# Fitting a minibinder to a Pelosinus XRE family regulator

A tyrosine at the end of a helix is the landmark of this site on the target, an XRE family transcriptional regulator from Pelosinus. An aspartate sits next to it, and nearby leucines and valines supply a nonpolar surface. The starting design was a 65-residue, three-helix minibinder.

Target sequence: MKQFGQNLQKLRTNNNMTQEDLGKLLNVSQSTIAYYESGKKQPSLETVVVIADYFRVSIDYLLDRIGSFINPALQTTGLSQENLDLLGRLNNLTDTDRKEIESYIQFKERSKK

Starting binder: SPDNTPASVYLRIRVLAREAGPENPEFQDVVRRAREAVIRSKSSEELLRTLKELERELRRLIRQQ

In silico complex, binder last:
Amino acid sequence: MKQFGQNLQKLRTNNNMTQEDLGKLLNVSQSTIAYYESGKKQPSLETVVVIADYFRVSIDYLLDRIGSFINPALQTTGLSQENLDLLGRLNNLTDTDRKEIESYIQFKERSKK
Amino acid sequence: SPDNTPASVYLRIRVLAREAGPENPEFQDVVRRAREAVIRSKSSEELLRTLKELERELRRLIRQQ
């Protein structure tokens, strides 16, 4: 979805980062970042979590509350069905429950390391 | 491997700092330097090396408290 890409671009530029800088963090090319920002390519859920944590925003904010059905563009970009299913399940939760799940995901990922 | 990417090391730094003392100024200084390294490093490989050094520094600081 272009909304995710627009939110990513705003976060990046507001933090004085180039597409190349963000690519270094995510270990992808500058052009891949440009594709994310234009909506031509969708990142994995893992990549979304890193982006959200780096810019200190919720996954909900970054995904714009996961539109209607995880954003139709996300379905067409080759994200795994498992990741799409997870995003859809998150979209069906209340805002409060979704935020609790997000915090738990971040905690589990940090604690594994 | 996923454990040795810039993103993975960055997230470990964030978790370590939060769990050990989210308001500790020495831990927050390491977090700040980790964020700055993303902009200052010339490549993903250089970024990875810098982040690993910062992780080691943070672990040492945590052990000293």
């Amino acid at each position: 979805m272009k909304q995710f890409g627009q939110n990513l671009q705003k976060l990046r530029t507001n933090n004085n980062m180039t597409q190349e800088d963000l690519g270094k963090l995510l270990n992808v090319s500058q052009s891949t970042i440009a594709y994310y920002e234009s909506g031509k390519k969708q990142p994995s859920l893992e990549t979304v979590v890193v982006i959200a944590d780096y810019f200190r925003v919720s996954i909900d904010y970054l995904l714009d509350r996961i539109g209607s059905f995880i954003n139709p563009a996300l379905q067409t970009t080759g994200l795994s069905q498992e990741n799409l299913d997870l995003l859809g399940r998150l979209n069906n939760l209340t805002d409060t429950d979704r935020k609790e799940i997000e915090s738990y995901i971040q905690f589990k990922e940090r604690s594994k390391k | 491997s996923p454990d040795n990417t810039p993103a993975s090391v960055y997230l470990r730094i964030r978790v370590l700092a939060r769990e050990a003392g989210p308001e500790n100024p020495e831990f927050q200084d390491v977090v700040r330097r980790a964020r700055e390294a993303v902009i200052r490093s010339k490549s993903s490989e250089e970024l990875l090396r810098t982040l690993k050094e910062l992780e080691r520094e943070l672990r040492r600081l945590i052990r000293q408290q």

All structures and outcomes here came from computation, so treat them as plausible predictions that no experiment has checked.

That tyrosine, target Tyr54, initially touched Tyr10 from binder helix 1 and Arg35 and Val38 from helix 2. Helix 1 also covered target Leu25, Val50 and Asp53, while the end of helix 2 and the start of helix 3 gathered around target Lys24. Every change below is in the binder, and each design was compared with its parent, the best design up to that point.

## The periphery and the start of helix 1

The predicted binding call for Arg59Lys was essentially no change, and the parent stayed. Neither side chain at this helix 3 position made steady contact with the target, so a swap that kept the positive charge had little to disturb.

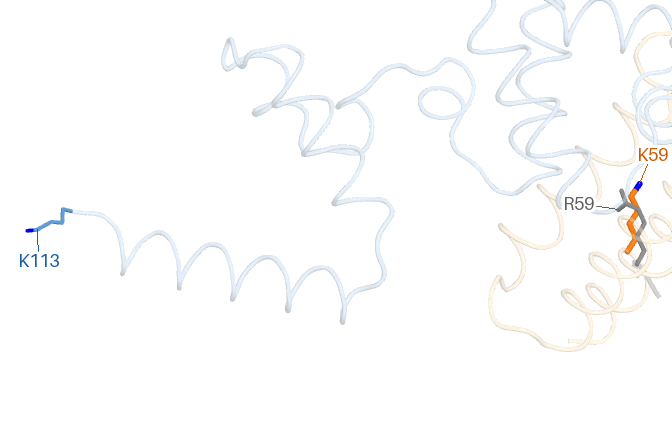
Arg59Lys with target Lys113, showing the old side chain in gray, the new one in orange and target residues in blue. In every panel, a dashed line is a polar contact in that particular model; the discussion ignores those that don't recur across predictions.

For Ala7Glu, the model expected binding to fall sharply. Binder Ala7, early in helix 1, had rested against target Val50 and shared a backbone hydrogen bond with Leu25. With glutamate, the binder could not be placed reliably. A carboxylate is costly to shield from water, which may explain the poor fit against this nonpolar patch.

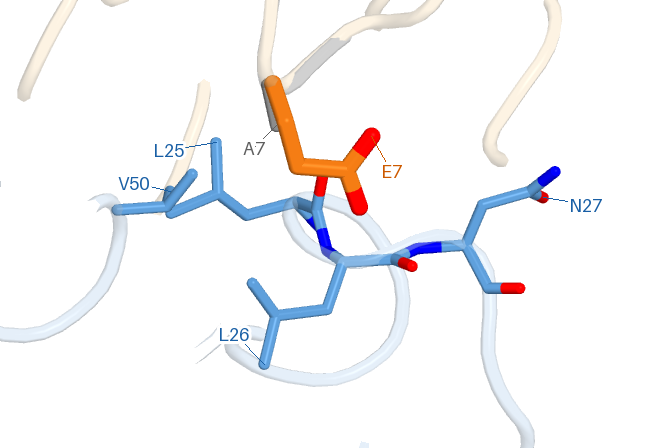
Ala7Glu laid onto the parent's pose, with target Leu25, Leu26, Asn27 and Val50.

Glu26Ala/Arg40Asn/Ser44Asp was predicted to make the binder much worse, and it gave no dependable complex. Binder Glu26 and Arg40, in helix 2, had lacked steady target contacts, whereas Ser44 in helix 3 had hydrogen-bonded to the backbone of target Lys24. Aspartate cannot normally donate a hydrogen bond as serine does, but the blame could not be assigned among three changes.

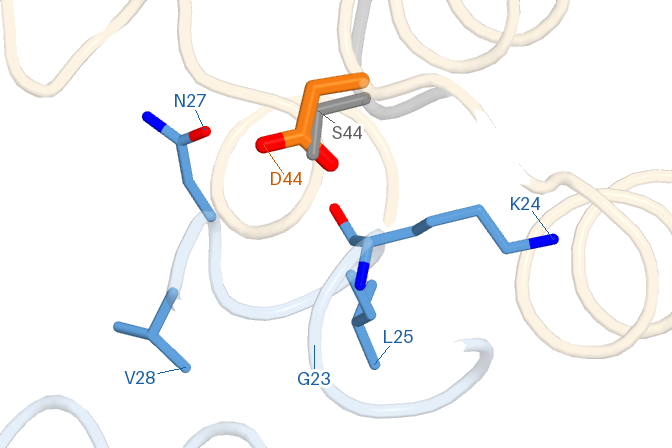
Ser44Asp laid onto the parent's pose, with target Gly23, Lys24, Leu25, Asn27 and Val28.

Pro2Tyr presumably left the binder inferior to the parent. The proline, in the binder's N-terminal loop, had no lasting contact with the target, and the tyrosine only grazed target Glu46. The large ring found little to cover, though that alone did not explain the decline.

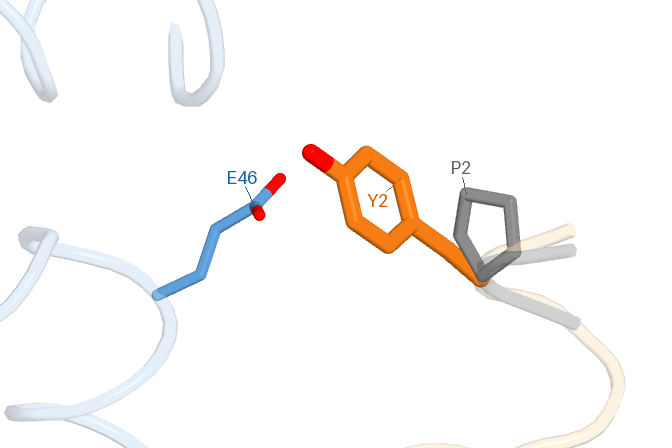
Pro2Tyr beside target Glu46, with the old binder laid onto the new pose.

Ser8Thr came with a predicted loss of binding. Neither residue at this helix 1 position engaged the target steadily, so the contacts offered no explanation. Threonine's branch close to the backbone could have been awkward within the helix, but that is a guess.

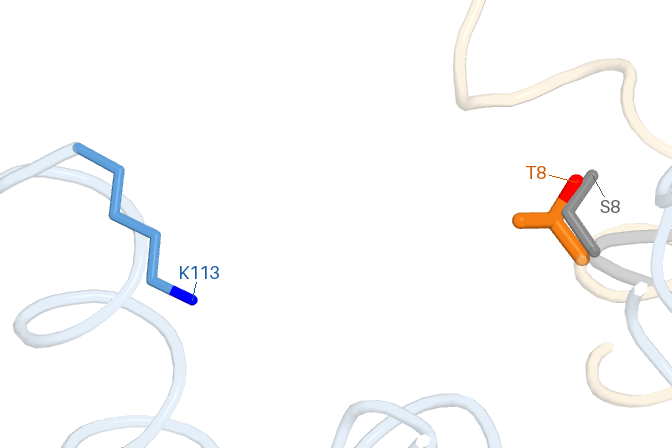
Ser8Thr shown with target Lys113.

## Helix 2 against target Tyr54

Arg35Phe gave a far looser binder in the model. Binder Arg35 had lain against target Tyr54 and Arg56, despite the latter's like charge. It had hydrogen-bonded to Tyr54 through its own backbone and reached the tyrosine's backbone with its side chain. Phenylalanine offered surface but no side-chain donor, and no convincing arrangement emerged.

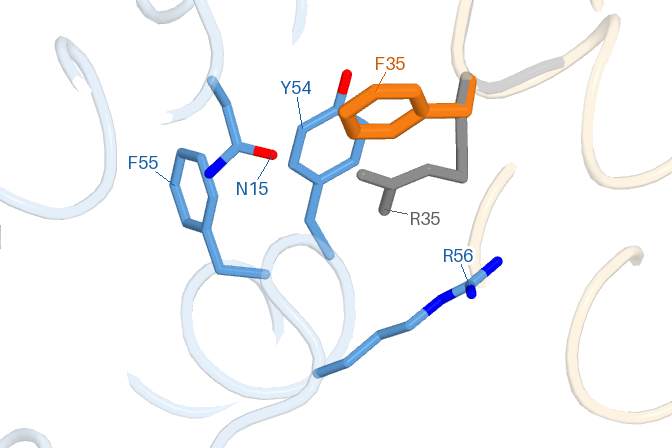
Arg35Phe laid onto the parent's pose, with target Asn15, Tyr54, Phe55 and Arg56.

The computed call for Arg14Glu/Arg35Trp/Ser44Gly was a large loss, with the binder's placement left uncertain. Glutamate put a negative charge where binder Arg14 had formed a salt bridge with target Asp53. Tryptophan replaced the flexible arginine at target Tyr54, and glycine removed the hydroxyl that had reached the Lys24 backbone. Any of these could have contributed.

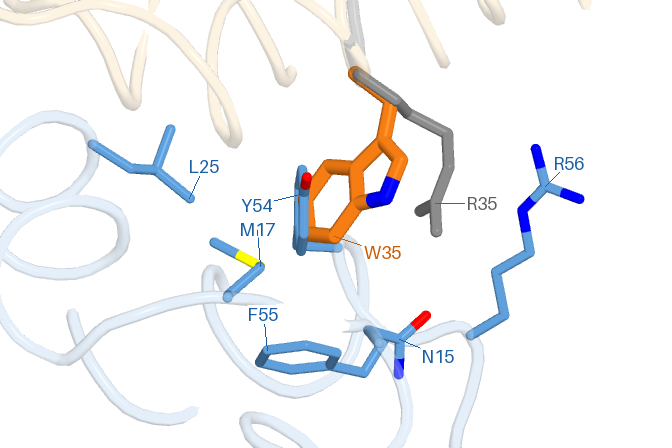
Arg35Trp laid onto the parent's pose, with target Asn15, Met17, Leu25, Tyr54, Phe55 and Arg56.

With Arg35Met, binding was expected to drop steeply, and the model settled on no trustworthy complex. Methionine is long and flexible like arginine, so ring bulk alone was unlikely to explain the phenylalanine result. Both replacements lacked the guanidinium group, suggesting that its hydrogen bonding to the target Tyr54 backbone mattered in this parent.

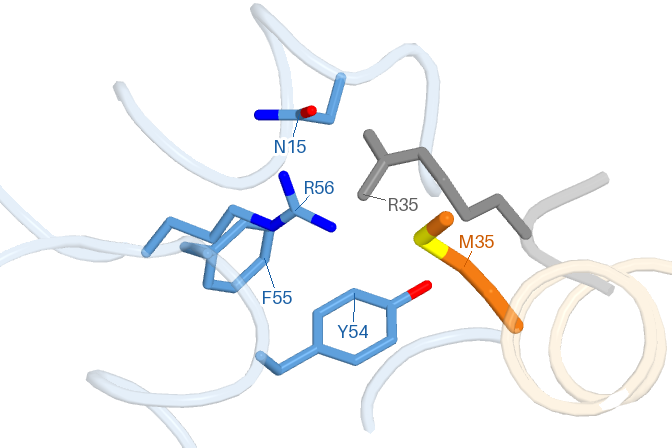
Arg35Met with target Asn15, Tyr54, Phe55 and Arg56.

## The rim from target Lys24 to Asn27

Ala7Pro/Ile39Pro/Ser44Pro was predicted to make the binder bind better, and this design became the parent. The binder shifted on the target. Pro7 gave up alanine's backbone hydrogen bond with target Leu25 but nestled against Leu26, Asn27 and Val50. Binder Ile39 had touched target Met17 and hydrogen-bonded through its backbone to Lys24, whereas Pro39 only skimmed Asp21, Lys24 and Tyr54. Pro44 leaned on target Lys24 in place of serine's hydrogen bond.

Elsewhere, binder Pro6 picked up target Asn27, and binder Val38 picked up Met17. Proline is often comfortable near the start of a helix, as at positions 7 and 44, where it stiffens the backbone and offers a compact nonpolar surface. Still, the gain belonged to the three changes together.

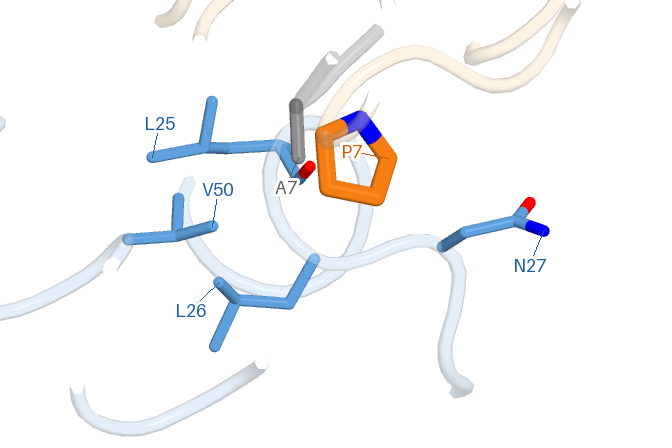
Ala7Pro with target Leu25, Leu26, Asn27 and Val50.

Pro7Lys was modelled as inferior to this new parent. Lysine restored the backbone hydrogen bond with target Leu25, kept Leu26 and Val50, lay along Glu46 in a salt bridge and hydrogen-bonded to Thr47. However, binder positions 6 and 7 both lost target Asn27, and binder Tyr10 fitted less closely against Asp53. The exposed polar contacts of a flexible chain apparently did not repay the loss of proline's snug fit.

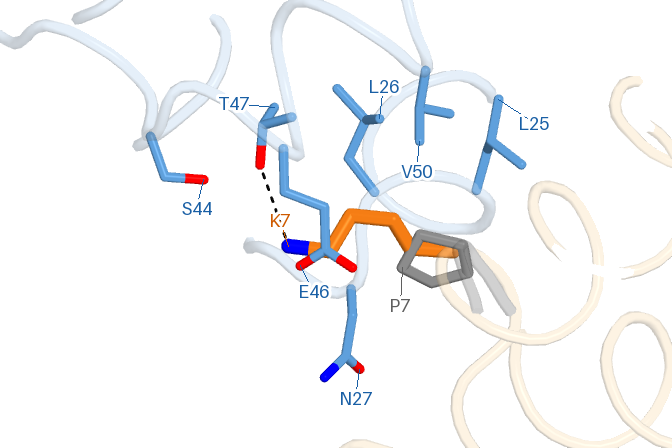
Pro7Lys with target Leu25, Leu26, Asn27, Ser44, Glu46, Thr47 and Val50.

Pro7Ala/Arg14Ser/Pro39Ile made little difference to predicted binding, so the parent was kept. Binder Ala7 and Ile39 recovered their original contacts, and Ser14 hydrogen-bonded to target Asp53 in place of arginine's salt bridge. Binder Arg18 now paired with Asp53, and Leu11 traded target Val50 for Asp53. Binder Pro6 lost target Asn27, and Tyr10 lost a hydrogen bond to Asp53. Gains and losses may have cancelled, but the result did show that this combination could manage without prolines at 7 and 39.

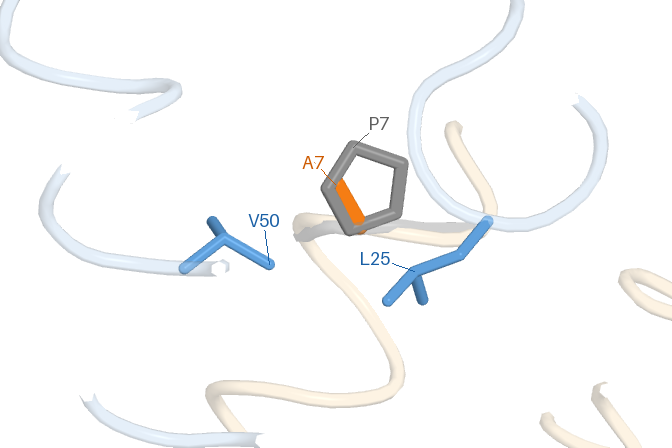
Pro7Ala with target Leu25 and Val50, with the old binder laid onto the new pose.

## The face around target Asp53

Leu11Ile/Arg35Gln/Ser41Gly produced a much looser binder by prediction, with no reliable docking arrangement. Binder Leu11 had touched target Val50, Arg35 had hydrogen-bonded to the backbones of Asp53 and Tyr54, and the backbone of loop residue Ser41 had bonded to Lys24. Shortening position 35 to glutamine was a natural suspect given the earlier results, although the reshaped side chain at 11 or a floppier loop could also have hurt.

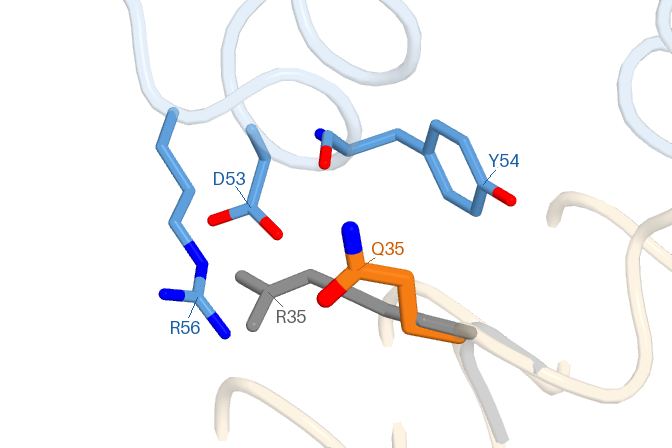
Arg35Gln laid onto the parent's pose, with target Asp53, Tyr54 and Arg56.

Leu11Arg earned a predicted gain and was carried forward. Where leucine had touched target Val50, arginine lay against Val49 and Asp53 and formed a salt bridge with the aspartate. Binder Arg14 gave up its own bridge and hydrogen-bonded to the Asp53 backbone instead. Binder Tyr10 lost its hydrogen bond to Asp53, and Arg35 eased away from target Arg56. Arginine probably suited position 11 because its stem could cover nonpolar surface while its tip met the acid.

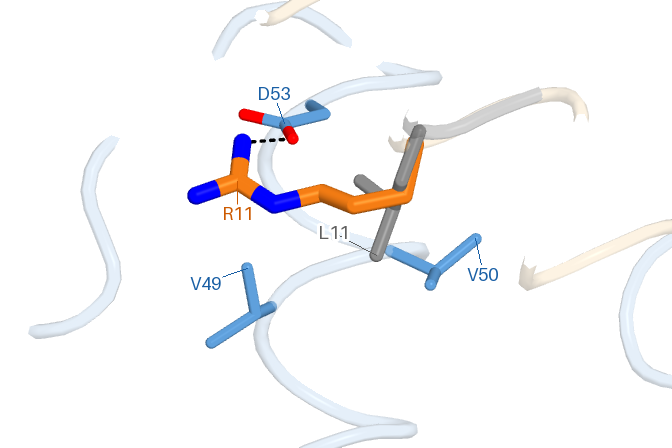
Leu11Arg with target Val49, Val50 and Asp53.

For Tyr10Thr, the model expected a large fall in binding. Binder Tyr10 had spanned target Leu25, Asp53 and Tyr54, but threonine reached only Tyr54. Binder Pro6 also lost target Asn27, and Pro7 lost Leu26 and Asn27. The large ring seemed both to fill the middle of the interface and to help seat the start of helix 1.

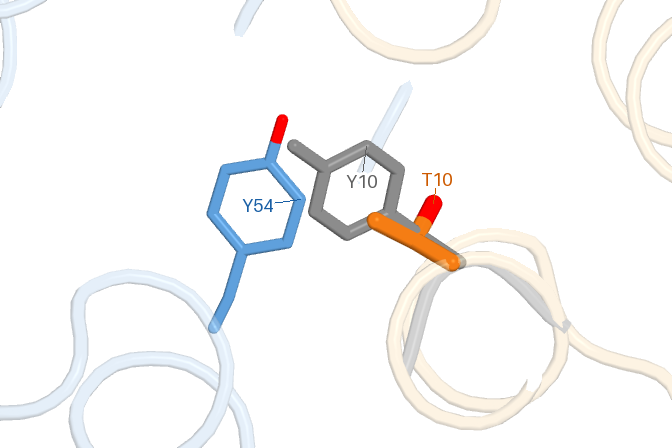
Tyr10Thr with target Tyr54, with the old binder laid onto the new pose.

Pro7Asp/Arg11Gln/Pro44Phe was predicted to bind far worse, and its position on the target was unresolved. Aspartate brought an acid to the target Leu26 and Val50 patch, glutamine removed the charge that had paired with Asp53, and phenylalanine added bulk where proline had met Lys24. The acid echoed Ala7Glu, but its effect was not isolated here.

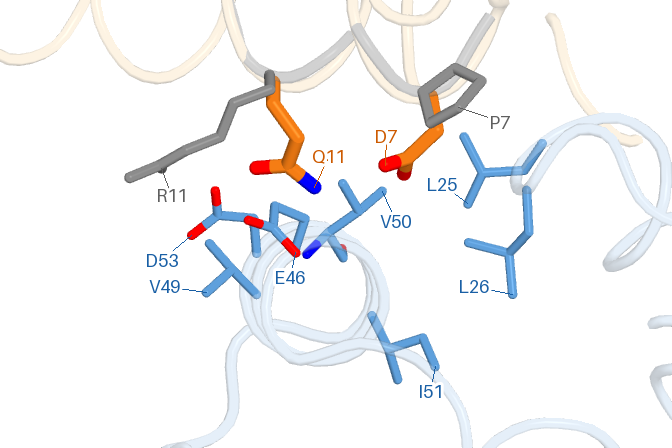
Pro7Asp and Arg11Gln laid onto the parent's pose, with target Leu25, Leu26, Glu46, Val49, Val50, Ile51 and Asp53.

Arg11Val presumably made the binder far inferior to the parent. Valine lost arginine's contacts with target Val49 and Asp53 and merely brushed Val50. Binder Arg14 switched from the Asp53 backbone back to a salt bridge, which did not rescue the design. With neither arginine's charge nor even leucine's reach, valine was probably too short to be useful.

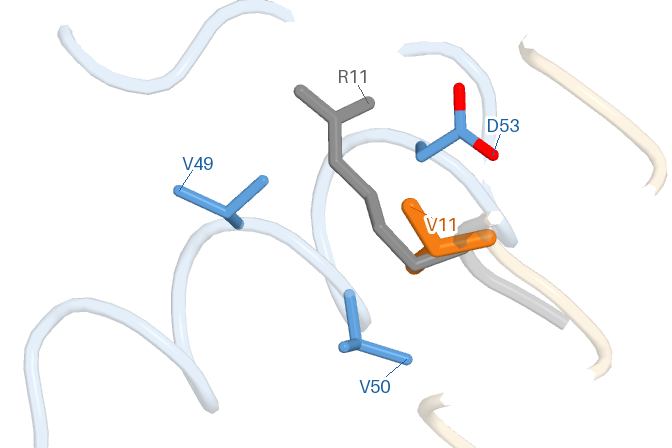
Arg11Val with target Val49, Val50 and Asp53.

Arg14Ser, this time on its own, brought a predicted improvement and became the parent. Serine stayed against target Asp53 but lost arginine's hydrogen bond to its backbone, so no new contact explained the gain. With binder Arg11 already pairing with the aspartate, a second long, positive side chain one turn away may have added more crowding and repulsion than it was worth.

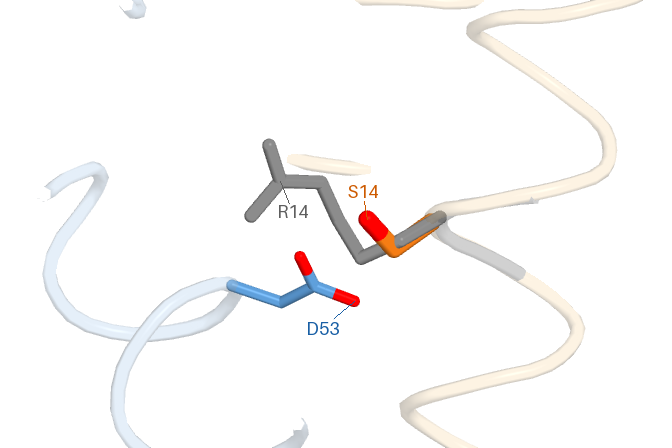
Arg14Ser with target Asp53, with the old binder laid onto the new pose.

Tyr10His yielded a much looser binder in the model. Histidine kept tyrosine's contacts with target Leu25 and Tyr54 but no longer touched Asp53. Together with the threonine result, this suggested that position 10 needed tyrosine's size and reach, which a smaller, more polar ring could not supply.

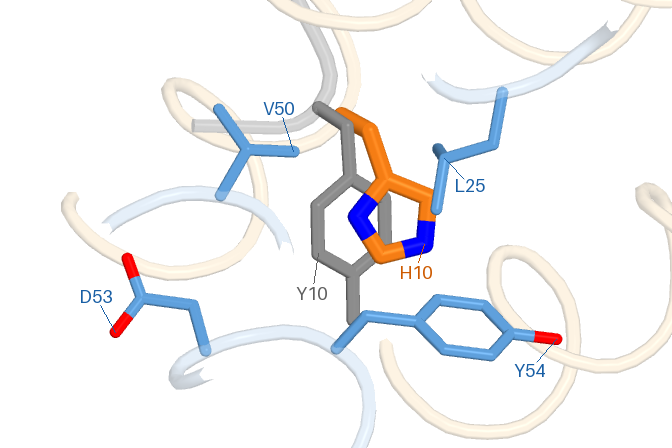
Tyr10His with target Leu25, Val50, Asp53 and Tyr54.

The predicted call for Pro7Val/Ser14Gly/Leu47Phe was a heavy loss, with no well-defined complex. Valine replaced the ring that had fitted target Leu26, Asn27 and Val50. Glycine removed the side chain beside target Asp53 and may have loosened helix 1, while phenylalanine enlarged the helix 3 residue touching target Lys24. These effects could not be separated.

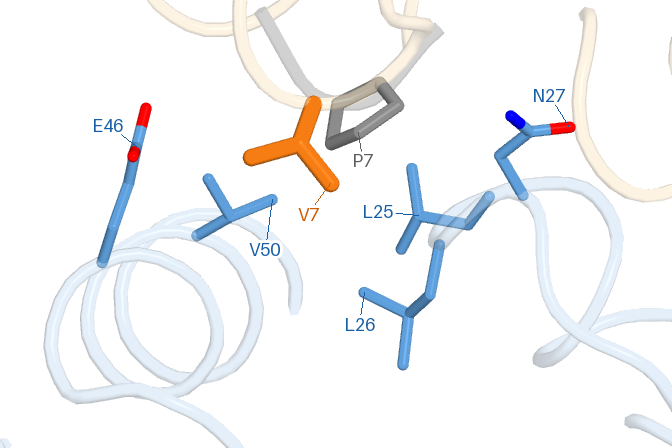
Pro7Val laid onto the parent's pose, with target Leu25, Leu26, Asn27, Glu46 and Val50.

## The interface as a whole

The best design overall carried Ala7Pro/Leu11Arg/Arg14Ser/Ile39Pro/Ser44Pro. It was predicted to bind far better than the starting design, and its interface was modelled with confidence.

Final binder: SPDNTPPSVYRRISVLAREAGPENPEFQDVVRRAREAVPRSKSPEELLRTLKELERELRRLIRQQ

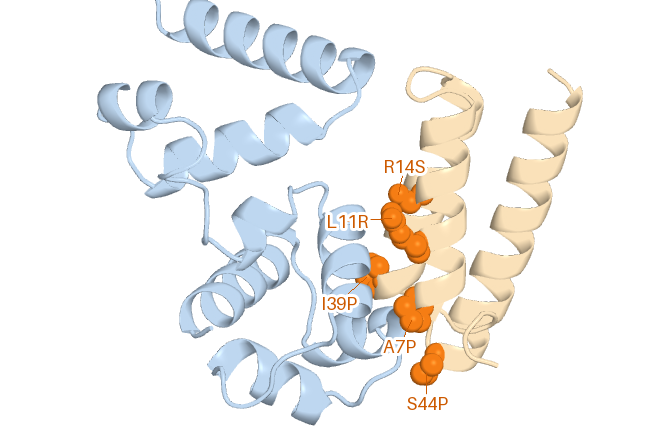
The final complex, with the target in pale blue, the binder in pale orange and the side chains that differ from the start as orange spheres.

The predictions favored a binder anchored around target Tyr54, with a full-sized tyrosine at binder position 10 spanning Leu25, Asp53 and Tyr54. They also favored arginine at 35, even beside the like charge of target Arg56. Binder Val38 covered target Met17, Leu25 and Tyr54 as well, though it was never varied.

At target Asp53, the preferred arrangement was a long, positive side chain at binder position 11 with a small serine at 14. Along the rim, compact residues looked best suited: binder Pro7 against target Leu26, Asn27 and Val50, with alanine workable in one combination, and Pro44 beside Leu47 against target Lys24. The prolines improved the prediction as a group, and Pro39 kept no steady target contact in the final design.

The predictions argued against glutamate or lysine at binder position 7, smaller residues at 10, a short nonpolar side chain at 11 and nonpolar replacements at 35. Overall, they favored close coverage of the target's tyrosine and its nonpolar neighbors, with one well-placed salt bridge to Asp53.